Researcher: How does a small protein grip a site made mostly of loops, where charged side chains sit among prolines and tyrosines? The target is N-(5'-phosphoribosyl)anthranilate isomerase from Chloroflexota, possibly just one domain of it.

Target sequence: MRLLRRGKRPPRNDEKVNMTKIKICGIKTVNDALAALDAGADLLGFNFYPKSPRYIDAGTCRDIMAVMRKHAHITYVGVFVNASAAQVRATMETCALTLAQLHGDESSEMVQSLYGKAFKAFRGIPETRHINGFARDEAPALLVDASVKGAYGGTGITADWKRAAELAKHYPILLAGGLTPENVAGAVRRVQPWGVDVASGVESLPGRKDADKMKAFVAEVRRAEKRD

Starting minibinder sequence: MTREELLEIVIEVLEERGVDYDVEEYDNSIFVFLYDEGDGYFLQIRLEDDEEPDFKVNDVDLSEETEDLIDEVVDEIEERL

Modeller: The structures and binding changes here all come from computation, with nothing measured in the lab. Initially, the binder's first strand carries E24 and Y26, both reaching target R54, and the next loop pairs D27 with target K213. Binder F31 and F33 cover target L205, P206 and P53 between them.

Researcher: How do E4D and I11E together affect the bound state?

Modeller: Its predicted stability is about the same. These residues in the binder's first helix only graze target G154 and G150, and their replacements make no lasting contact. The starting sequence remains the working design.

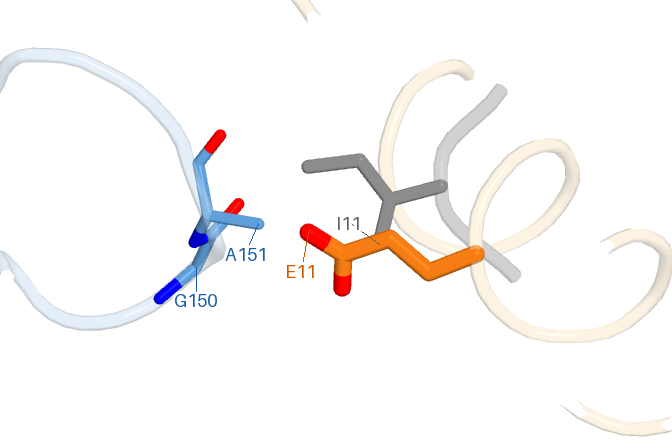
I11E near target G150 and A151, with the old side chain gray, the new one orange and target residues blue. Each close-up shows one of several predicted models, with close polar atoms joined by dashes; the description keeps to bonds found in a majority of the models.

Researcher: Does V57Y weaken binding?

Modeller: No, predicted binding looks unaffected. Neither valine nor the larger tyrosine engages the target from the binder's fourth strand. The mutation is not kept.

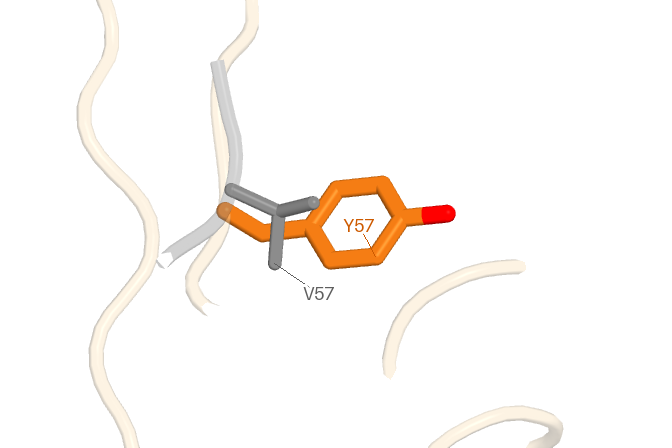
V57Y, with no target residue close enough to draw.

Researcher: Does the Y21Q, E24S, D36N mutant bind less well than the working design?

Modeller: Yes, far less well in the prediction, so it is dropped. Binder Y21 lay against target K149 with a backbone hydrogen bond, E24 formed a salt bridge with R54, and D36 brushed K51. The mutant has no reliable placement. Losing the bridge could matter, but the three mutations cannot be separated here.

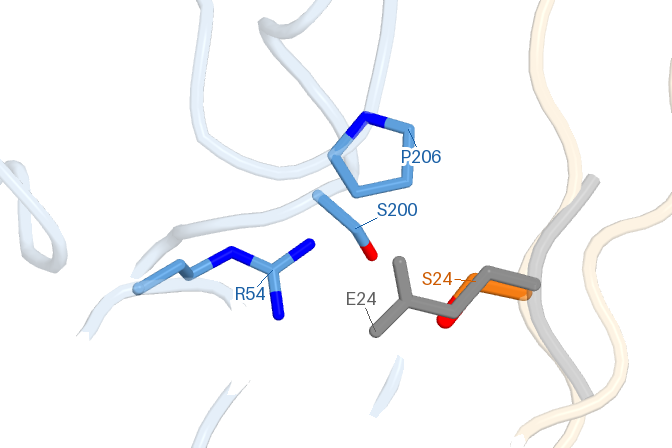
E24S laid onto the earlier pose, with target R54, S200 and P206.

Researcher: What does F42Y do to affinity?

Modeller: It leaves predicted affinity about where it was. This third-strand position has no steady contact with the target, with or without the hydroxyl. F42 stays.

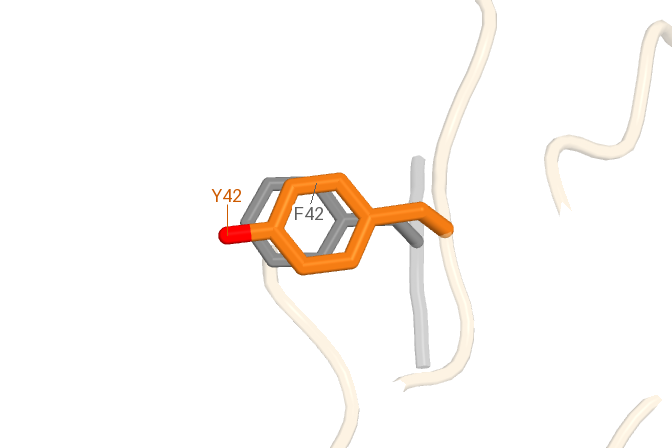
F42Y, with no target residue near enough to show.

Researcher: If we make D27N and F31Y, do we lose affinity?

Modeller: Yes, predicted affinity falls sharply. Asparagine removes the charge that paired with target K213, while tyrosine adds a hydroxyl to the second-strand ring against L205 and P206. With no trustworthy pose, either could be responsible, and both are set aside.

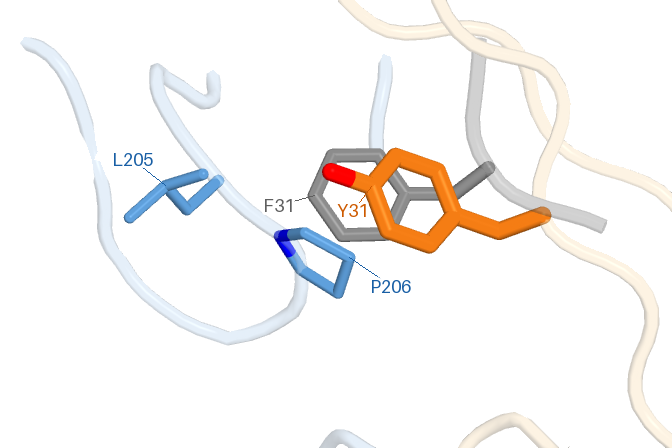
F31Y beside target L205 and P206.

Researcher: What is the impact of I11V, E15P and Y26F on the bound state?

Modeller: Its modelled stability hardly changes, so none is kept. Binder positions 11 and 15 lose their faint touch on target G150. F26 still lies along target E203 through P206, but lacks the tyrosine's hydrogen bonds to R54 and E203. The pose shifts, giving binder G40 and Y41 backbone hydrogen bonds to target Y49 and K51, respectively. These may offset the loss.

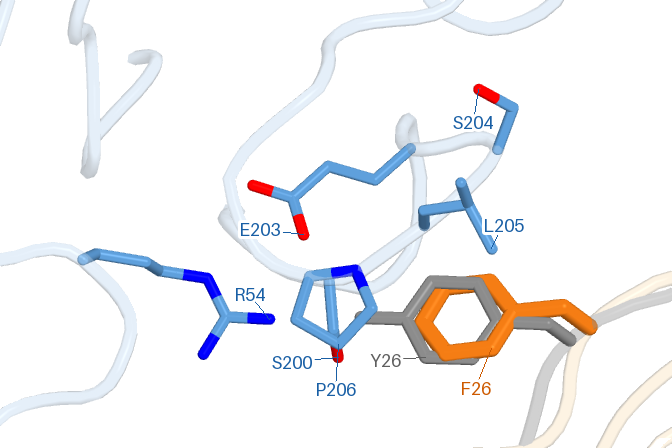
Y26F with target R54, S200 and E203 through P206.

Researcher: Does E24M weaken binding?

Modeller: Yes, predicted binding is far weaker, and E24 stays. Glutamate rested against target S200 and bridged to R54, despite the like charge of E203 nearby. Methionine offers similar reach without charge, and the binder can no longer be placed with confidence. That points to the carboxylate as essential.

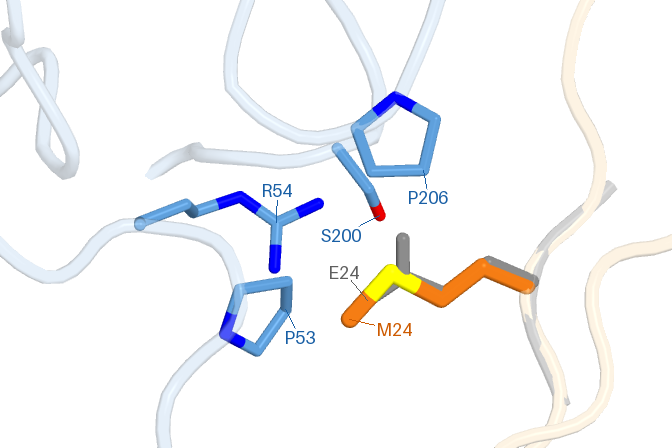
E24M laid onto the earlier pose, with target P53, R54, S200 and P206.

Researcher: Does the mutant with F31Y alone bind less well?

Modeller: No, it is predicted to bind better and becomes the working design. The ring still covers target L205 and P206, while the pose shifts and binder Y41 meets target P53. The hydroxyl shows no hydrogen bond to the target, so the benefit may come from repositioning. This also implicates D27N, alone or in combination, in the earlier pair's collapse.

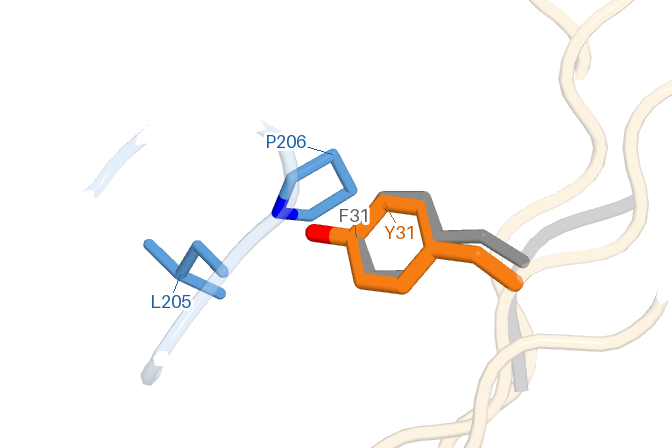
F31Y next to target L205 and P206.

Researcher: What does E24K do to affinity?

Modeller: It greatly reduces predicted affinity and is discarded. Lysine might seem suited to target E203, but it replaces the salt bridge to R54 with a likely repulsion, and no dependable pose emerges. Serine, methionine and lysine all lack the negative charge that this position appears to need.

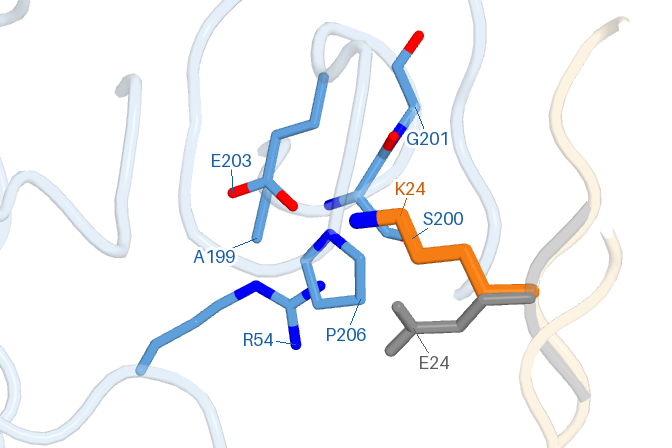
E24K laid onto the earlier pose, with target R54, S200 and E203 among its neighbours.

Researcher: If we make L7I and E15D, do we lose affinity?

Modeller: No, the prediction is a gain, and both are carried forward. Isoleucine rests against target Y152 as leucine did, and neither acid at binder position 15 holds a contact. The branching of isoleucine might fit the ring better, but the contacts do not explain the gain or assign it to either mutation.

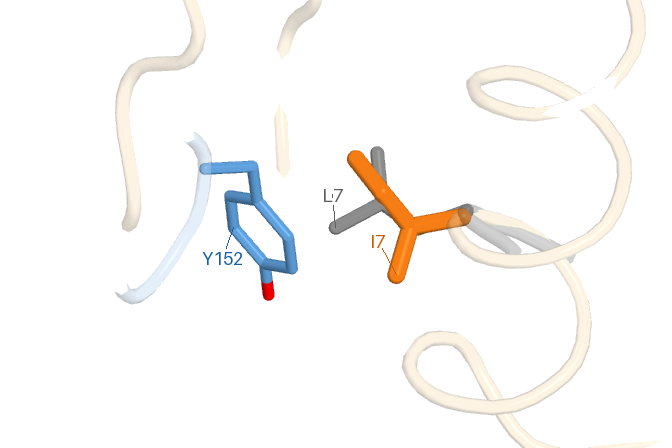
L7I beside target Y152.

Researcher: How do Y31F, G38N and F42Y affect the bound state?

Modeller: It is stabilised in the prediction, and all three join the working design. Binder Y31 by now touches only target P206, and phenylalanine recovers L205. Loop residue G38 skimmed target Y49, whereas N38 makes a backbone hydrogen bond with it. Y42 remains out of contact. Either new contact could help, but neither is isolated, so this does not establish phenylalanine as the better ring.

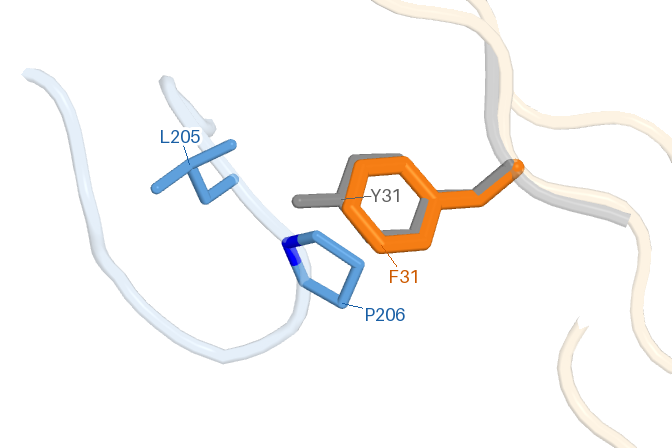
Y31F with target L205 and P206.

Researcher: Do Y26H, D27K and D61I weaken binding?

Modeller: Yes, severely according to the prediction, so none is kept. Histidine replaces the ring that lay along target E203 through P206 and hydrogen-bonded to R54 and E203. Lysine puts a positive charge where D27 paired with target K213. Binder D61 only grazed target K51. The mutant's placement is uncertain and the blame cannot be divided, though both mutants lacking D27 fare badly.

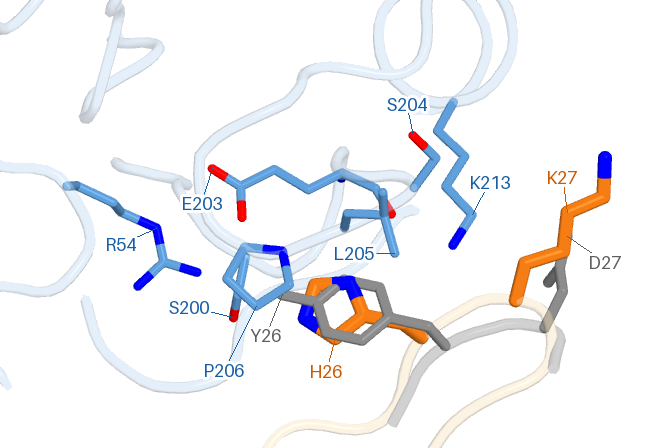
Y26H and D27K with target R54, E203 through P206, and K213.

Researcher: Does the I11Y, D22F, V60S mutant bind less well?

Modeller: Yes, its predicted binding is much poorer, and it is dropped. In the working design, I11 touches target Y152 and loop residue V60 touches K51. Neither replacement keeps its contact. F22 newly reaches target P53, but binder I7 leaves Y152, D36 loses its salt bridge to K51, and N38 loses its bond to Y49. The helix and loops both seem to loosen, with no single mutation identifiable as the cause.

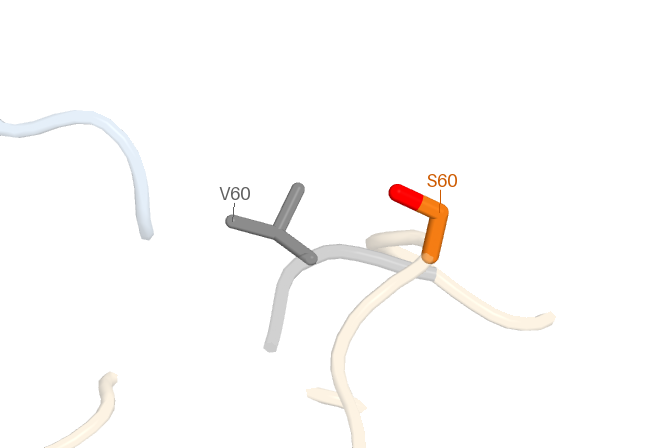
V60S with the old binder laid onto the new pose and no target residue close enough to draw.

Researcher: What does I11M do to affinity?

Modeller: It leaves computed affinity much the same. Methionine keeps the contact with target Y152, which binder I30 now also touches. Either aliphatic side chain seems to suit that ring, and I11 stays.

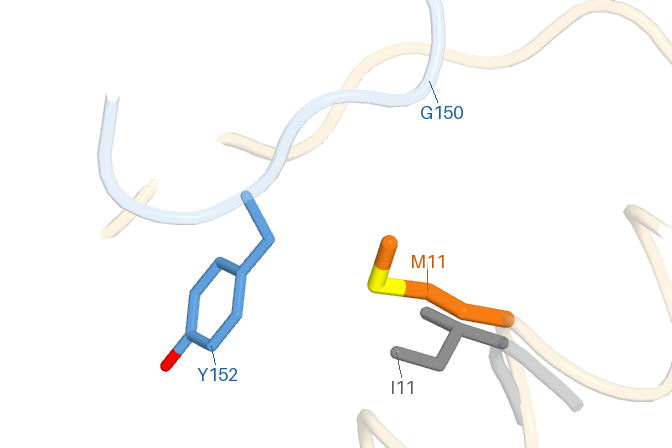
I11M with target G150 and Y152.

Researcher: If we make V60L, do we lose affinity?

Modeller: Yes, predicted affinity falls, so V60 stays. Leucine still touches target K51, but binder D36 and D39 lose their salt bridges to K51 and R123, and N38 loses its bond to Y49. The extra bulk may displace that neighbouring loop. Since the serine mutant also lost loop contacts, valine may be a particularly close fit.

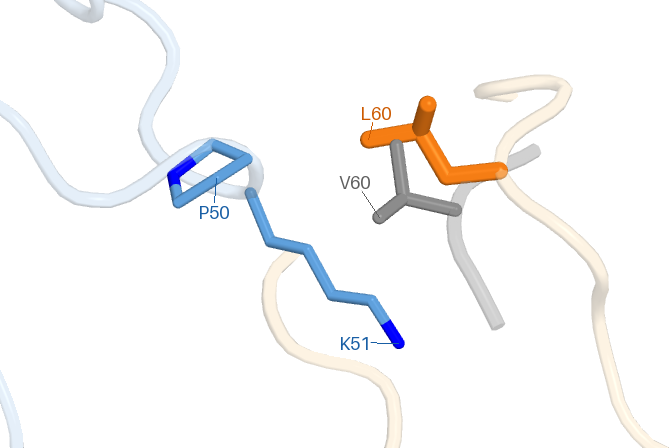
V60L beside target P50 and K51.

Researcher: Which design is best overall?

Modeller: The one carrying L7I, E15D, G38N and F42Y, with position 31 back at phenylalanine. Its predicted binding is far better than the start's, and its interface is modelled with confidence.

Final sequence: MTREELIEIVIEVLDERGVDYDVEEYDNSIFVFLYDENDGYYLQIRLEDDEEPDFKVNDVDLSEETEDLIDEVVDEIEERL

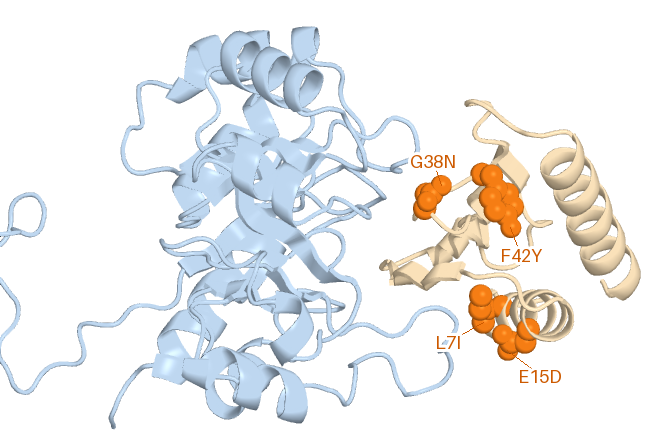
The final complex, with the target pale blue, the binder pale orange and side chains that differ from the start as orange spheres.

Researcher: What does this target want from a binder?

Modeller: The predictions favor acids facing its basic residues. The clearest case is binder E24 against target R54, followed by D27 against K213. D36 and D39 pair with K51 and R123, though neither is tested alone.

They also favor aromatic rings at binder positions 26, 31 and 33, over target P53 and the stretch from E203 to P206. Phenylalanine or tyrosine can serve at 26 and 31, depending on context. Target Y152 suits aliphatic side chains at binder positions 7 and 11. Backbone hydrogen bonds link binder Y21, N38 and Y41 to target G150, Y49 and K51, respectively, and compact V60 sits against K51.

The predictions argue against neutralising or reversing the charge at 24 or 27 and against enlarging 60 to leucine. They show little to gain from the lone aromatic substitutions at 42 and 57, which do not reach the target.